Editing a nanobody against the toxin RelE

Our target is the addiction module toxin RelE, from unclassified Chloroflexota: MSYNIKISRKAEKEIAHLPSKIRRQVVEKILSLENNPYSQDIKQLKGEKDAYRVDSGEYRILFYLDNQVKEVTIFRVKHRRDVYRNL

We start from this nanobody, numbered sequentially along the chain: QVQLQESGGGSVQAGGSLKLSCAASGRTSIANYMGWFRQAPGQDREFVATISSDGDTEYADSVKGRFTISRDNAKNTGYLQMNSLKPEDTAVYYCAAGLVGGYDDPDFYQYWGQGTQVTVSS

The two are predicted to dock like this:
């Protein structure tokens, strides 16, 4: 079961500003969602129907899952401490 | 993962043209950016151009106006049209792909081809 990965412009910018080592780790975690997001340690976001999170170290990767079209859309990447500021 | 295969390299006289292709296979949805870098012997790898899946482009100053990057998302293939070639363009050209890109730093690109030689003789 394979998923297509999309990334929002906002999440792109958040990843680009990470230190190089952390950026590589975050990207690798995102790519791991391609095979089967449900085989990862994902958590559903409270109050959000199709929104999930997964962690890479101290960073939280937020995404939508659309099972009809097999698509993962990364919409935020934030430090775990900061994730609740806007969500 | 993504595999990238370059083609279209070769020898040409100064002022000539070549078109490079980069075919992506595997999990190609992560090739949000496709780029070209080049490396001449004894030199660091140099940024040439990058293109996003939305068609946004960036070029090194040394190739602006002579090179055009494009892509066909349906074929998962990127292209580099190289016109008005100079001996200074002689290098191995590498295709690169990444989820986050649009930058001239190779560290942003997760996947790389094996390279194709371009030789421009005077």

Every structure and binding effect here is a computed prediction, not a measurement.

We begin by changing the nanobody's serine 29 to glycine, isoleucine 30 to methionine and tyrosine 33 to leucine, all in CDR1. Ser29 touches the target's Asn4, Ile30 its Ile5 and Leu31, and Tyr33 hydrogen-bonds to its Glu12. Under these edits, the interface is predicted to become much weaker. No reliable pose emerges, so we cannot assign blame.

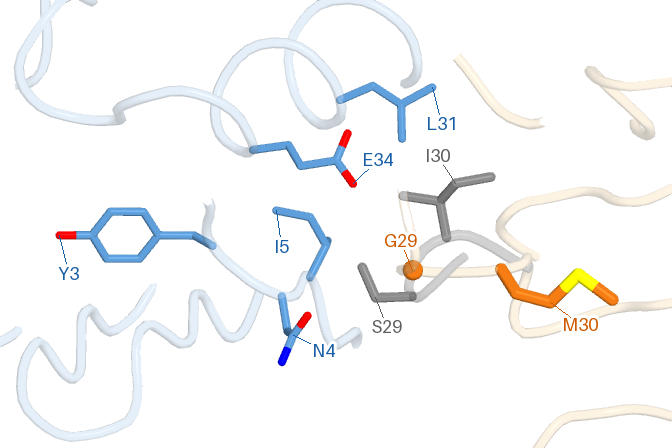
Isoleucine 30 to methionine and serine 29 to glycine, overlaid on the earlier pose, with old side chains gray, new ones orange and target residues, including Asn4, Ile5 and Leu31, blue. The close-ups each come from a single predicted structure, whose polar contacts are dashed; the text follows the consensus of the predictions, so the two can differ.

Next come isoleucine 30 to arginine, aspartate 54 to serine and tyrosine 103 to alanine. Asp54, in CDR2, forms a salt bridge with the target's Arg9, and Tyr103, in CDR3, touches its Ala16. Predicted binding seems far weaker than for the parent sequence, our best design so far. The placement is uncertain, but a charge beside the target's hydrophobic Ile5 and Leu31 may be costly.

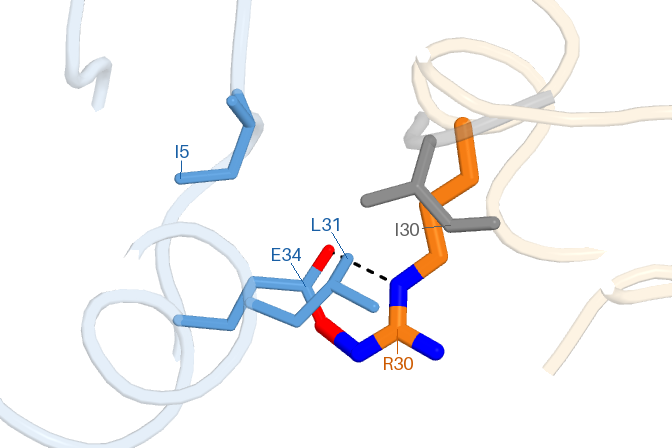
Isoleucine 30 to arginine, with the target's Ile5, Leu31 and Glu34.

Now we evaluate isoleucine 30 to valine, threonine 57 to alanine and aspartate 107 to serine. Thr57 has no steady contact, while Asp107, in CDR3, hydrogen-bonds to the target's Ser20 and pairs with its Arg23 and Arg24. The result is a tighter predicted binder, and it becomes the parent sequence. Val30 keeps both hydrophobic contacts, and Ser107 hydrogen-bonds to the target's Arg23. Those salt bridges appear dispensable, though the contacts do not explain the gain.

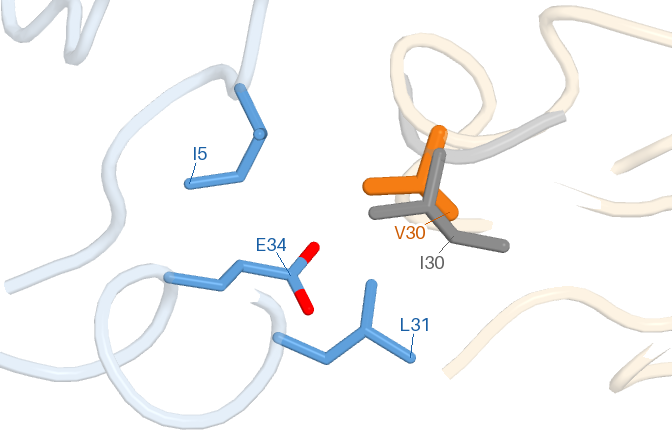
Isoleucine 30 to valine, with the target's Ile5, Leu31 and Glu34.

Consider phenylalanine 108 to proline, in CDR3, where the aromatic ring rests against the target's helical residues Ala16 and Arg23. Adding this edit should make modelled binding much weaker. There is no dependable pose, but proline probably both removes packing and constrains the loop.

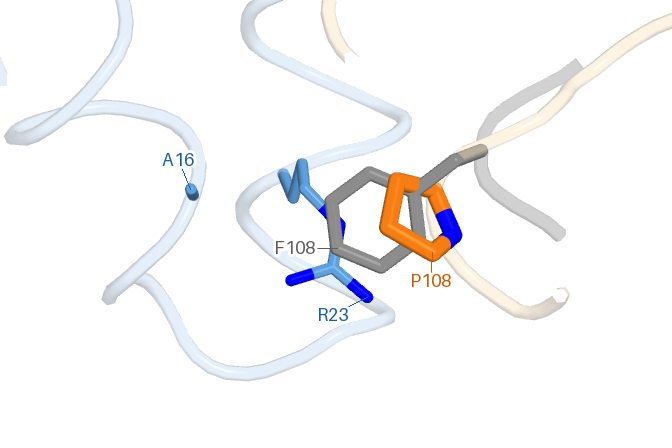
Phenylalanine 108 to proline, with the target's Ala16 and Arg23.

Another mutant combines asparagine 32 to serine, phenylalanine 108 to leucine and tyrosine 111 to phenylalanine. Asn32 hydrogen-bonds to the target's Glu12, and Tyr111 grazes its Leu31. Under these edits, the computed interface becomes far weaker, with no settled arrangement. Leucine may be a poor substitute for the ring, although it is not tested alone.

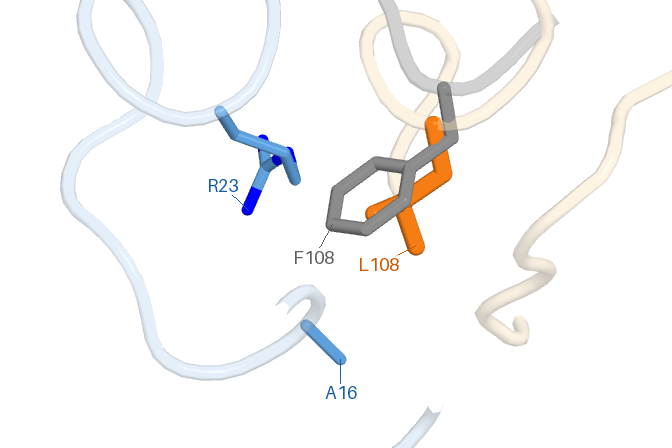
Phenylalanine 108 to leucine, with the target's Ala16 and Arg23.

What about replacing that same ring through phenylalanine 108 to serine? Predicted binding strength seems lower than for the parent sequence. Ser108 hydrogen-bonds to the target's Arg23, while the binder's Ser107 stops doing so. A polar contact apparently cannot replace the broad packing surface of phenylalanine.

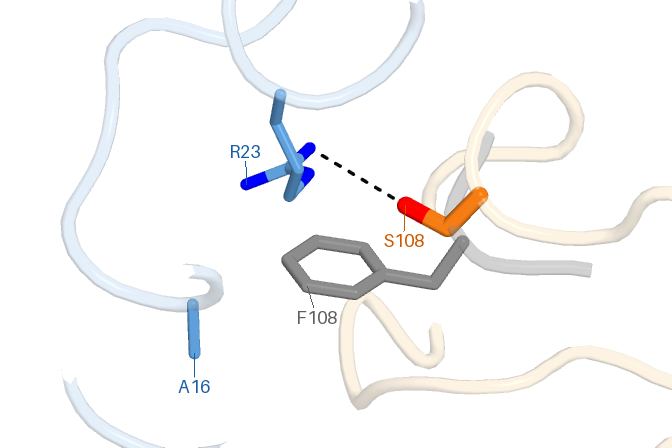
Phenylalanine 108 to serine, with the target's Ala16 and Arg23.

We turn to valine 30 to leucine, asparagine 32 to arginine, leucine 99 to glutamine and valine 100 to isoleucine. In CDR3, Leu99 touches the target's Ile7, Val27 and Ile30, and Val100 its Glu12 and Ile15. This mutant is a much looser predicted binder and cannot be placed reliably. Putting polar glutamine into a hydrophobic patch is one plausible cause.

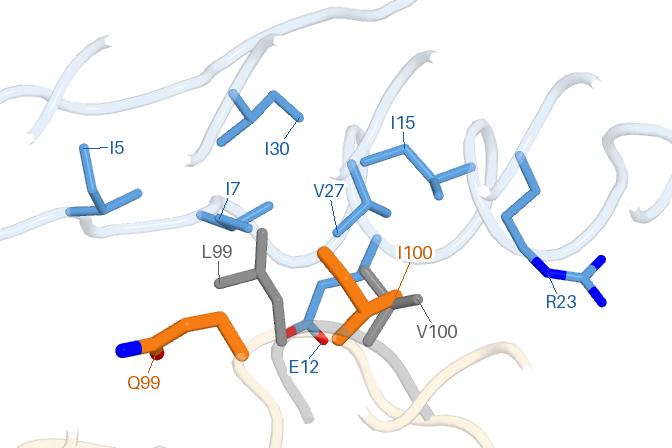
Valine 100 to isoleucine and leucine 99 to glutamine, with target residues including Ile7, Ile15, Val27 and Ile30.

Now take alanine 31 to valine, serine 53 to arginine, glycine 98 to alanine and aspartate 104 to glycine. These positions span all three CDRs, and none steadily contacts the target. Adding the edits should tighten modelled binding, and we carry all four forward. The new residues make no steady contacts either, and the binder's Asn32 loses its hydrogen bond to the target's Glu12. An effect on loop shape is possible, but the contacts offer no explanation.

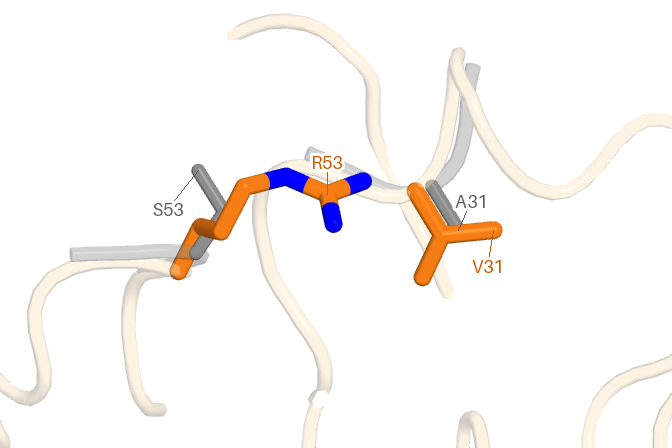
Alanine 31 to valine and serine 53 to arginine, with no target residue near enough to draw.

Back in CDR1, we change arginine 27 to asparagine. The arginine touches the target's Ser2 and forms a salt bridge with its Glu34. Under this edit, the interface is predicted to become stronger, giving a new parent sequence. Asn27 still touches the target's Glu34 and hydrogen-bonds to the backbone of its Tyr3, while the binder's Asp54 regains a lapsed salt bridge to the target's Arg9. A short amide may suit this stretch of backbone better than a long, flexible arginine.

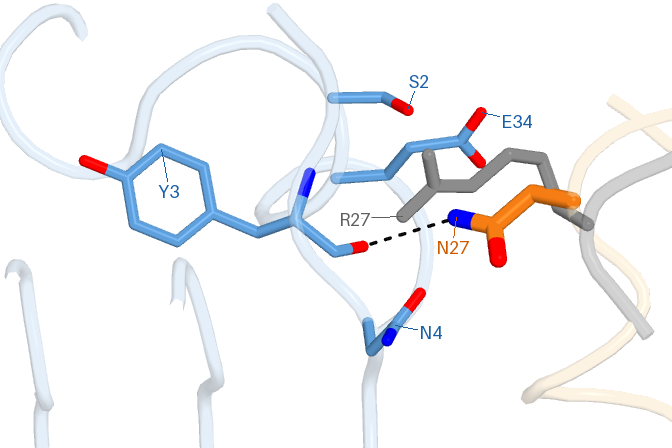
Arginine 27 to asparagine, with the target's Ser2, Tyr3, Asn4 and Glu34.

Next are aspartate 54 to tyrosine, valine 100 to phenylalanine and aspartate 105 to tyrosine. Asp54 pairs with the target's Arg9, Val100 sits against its Glu12, Ile15 and Ala16, and Asp105 brushes its Arg23. Computed binding strength seems far lower than for the parent sequence. Without a trustworthy pose, we can only suspect the lost charge pair or crowding against the helix.

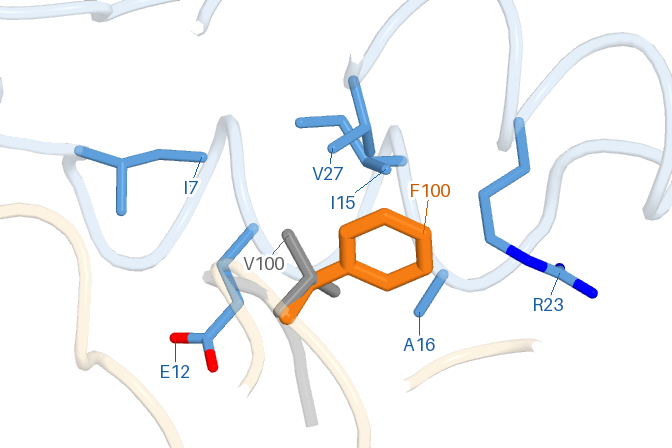
Valine 100 to phenylalanine, with target residues including Glu12, Ile15 and Ala16.

Here we evaluate tyrosine 111 to phenylalanine alone, at a CDR3 position that now lies against the target's Leu31. The mutant is predicted to bind about as tightly as the parent sequence, which we keep. Phe111 preserves the contact, suggesting that the hydroxyl contributes little.

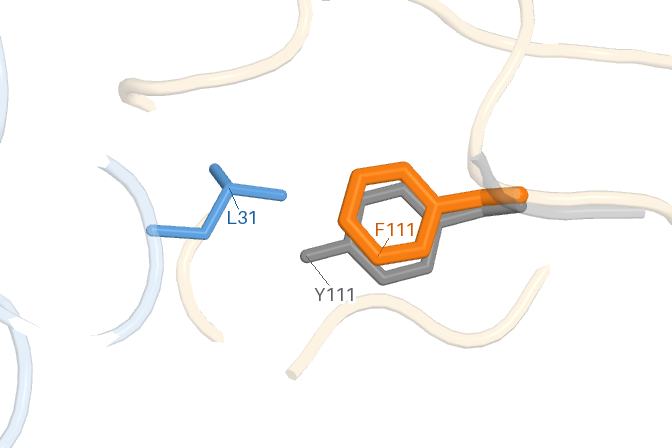
Tyrosine 111 to phenylalanine, with the target's Leu31.

We then combine serine 29 to proline, tyrosine 33 to leucine, aspartate 54 to asparagine and serine 107 to threonine. The old residues make polar contacts with the target's Ile5 backbone, Glu12, Arg9 and Arg23, respectively. Adding these edits should make predicted binding much weaker. No credible pose results, perhaps because several polar contacts are disturbed together.

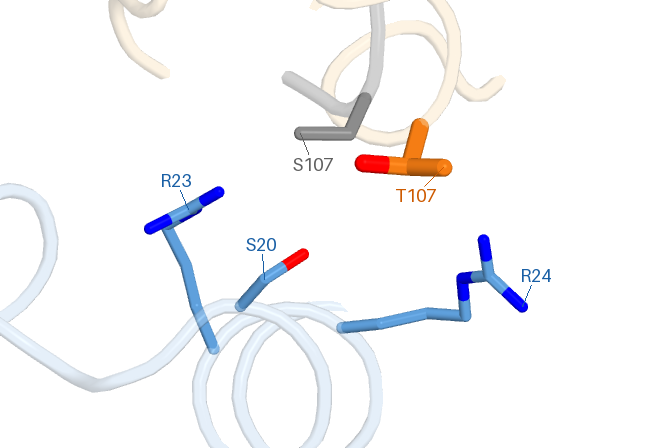
Serine 107 to threonine, with the target's Ser20, Arg23 and Arg24.

Take aspartate 105 to phenylalanine, where the CDR3 aspartate only skims the target's Arg23. Under this edit, the modelled interface becomes weaker. Phe105 finds no steady partner, and the binder's Asp54 loses its salt bridge. An acidic side chain may suit this spot near an arginine better than an unburied ring.

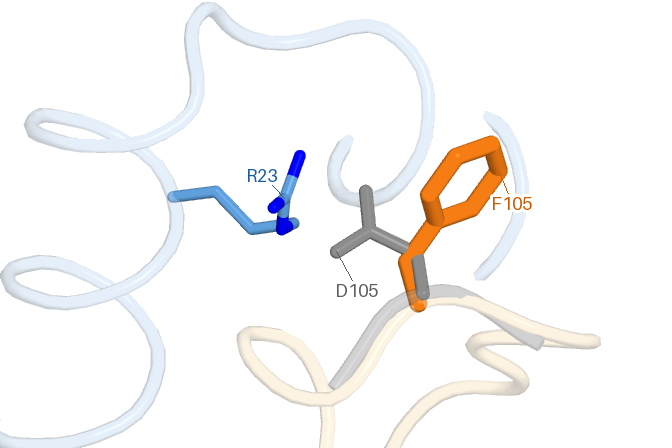
Aspartate 105 to phenylalanine, with the target's Arg23.

Another mutant carries asparagine 27 to tyrosine, serine 29 to aspartate, tyrosine 33 to tryptophan and leucine 99 to isoleucine. The first three hydrogen-bond to the target's Tyr3 backbone, Ile5 backbone and Glu12, and Leu99 touches its Ile7. Predicted binding strength seems far lower than for the parent sequence. Yet Tyr27 hydrogen-bonds to the target's Ser2, Asp29 pairs with its Lys6, Trp33 holds its Glu12, and Ile99 touches its Ile7 and Leu31. Losing both bonds to the target's backbone may outweigh these contacts.

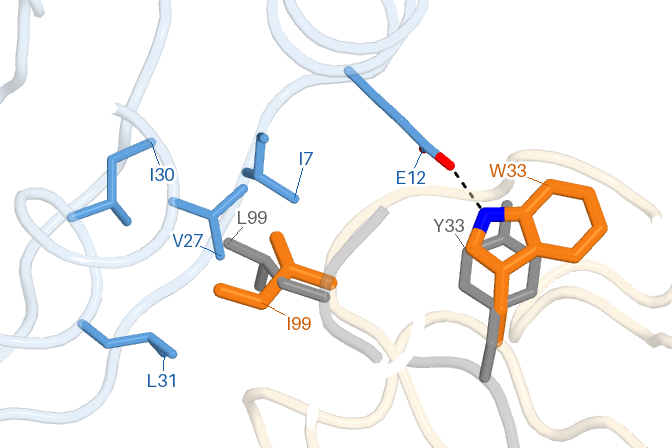
Leucine 99 to isoleucine and tyrosine 33 to tryptophan, with target residues including Ile7, Glu12 and Leu31.

Now we evaluate asparagine 27 to glutamate, tyrosine 33 to arginine and glutamine 110 to alanine. Asn27 and Tyr33 make the bonds just described, and Gln110, in CDR3, lies against the target's Val27 and Leu31. The result is a much looser predicted binder, and its pose shifts. Arg33 forms a salt bridge with the target's Glu12, but Glu27 and Ala110 hold no steady contacts. Lost packing may contribute, as may repulsion between Glu27 and the target's Glu34.

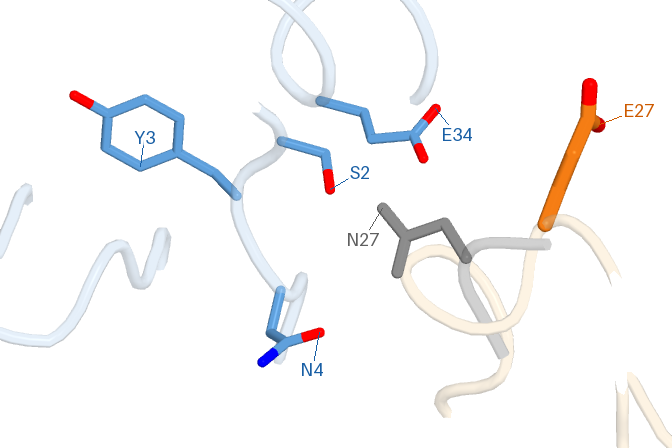
Asparagine 27 to glutamate, with the target's Ser2, Tyr3, Asn4 and Glu34.

Consider tyrosine 33 to glycine, where the tyrosine both touches and hydrogen-bonds to the target's Glu12. Adding this edit should leave predicted binding about the same, and the parent sequence stays. Gly33 makes no steady contact, but the binder's Arg53 now pairs with the target's Glu12 and hydrogen-bonds to its Ile7 backbone, which may compensate.

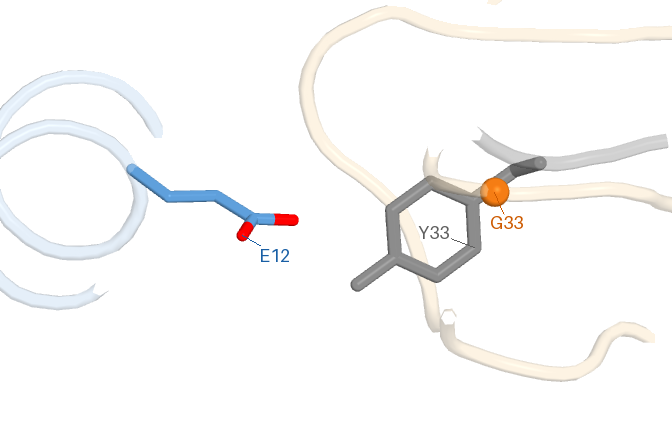
Tyrosine 33 to glycine, with the target's Glu12.

The best design overall carries Asn27, Val30, Val31, Arg53, Ala57, Ala98, Gly104 and Ser107. It is predicted to bind far better than the starting nanobody, through a confidently modelled interface.

Its sequence is: QVQLQESGGGSVQAGGSLKLSCAASGNTSVVNYMGWFRQAPGQDREFVATISRDGDAEYADSVKGRFTISRDNAKNTGYLQMNSLKPEDTAVYYCAAALVGGYGDPSFYQYWGQGTQVTVSS

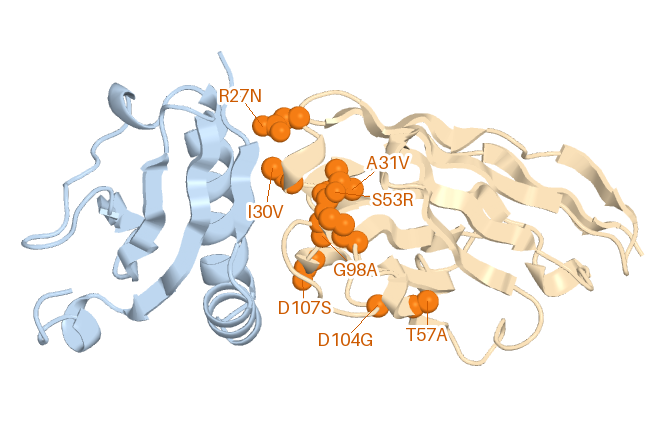
The final complex, with the target pale blue, the binder pale orange and side chains that differ from the start as orange spheres.

So what does RelE want from a binder? In CDR1, the predictions favor small polar residues, Asn27 and Ser29, that hydrogen-bond to the target's backbone, and a compact hydrophobic Val30 against its Ile5 and Leu31. In CDR2, they favor keeping acidic Asp54 opposite the target's Arg9. The target's Glu12 can apparently take either the binder's Tyr33 or its Arg53 as a partner.

In CDR3, they favor aliphatic Leu99 and Val100 against the target's Ile7 and Ile15, small polar Ser107 at its Arg23, aromatic Phe108 across its Ala16 and Arg23, and Gln110 plus a ring at 111 beside its Leu31. The clearest preferences, from single edits, are at binder positions 27 and 108, while most others rest on contacts and combined edits. The predictions argue against removing the ring at 108 or adding one at 105 and, more tentatively, against charge at 30, polarity at 99 or extra bulk at 100.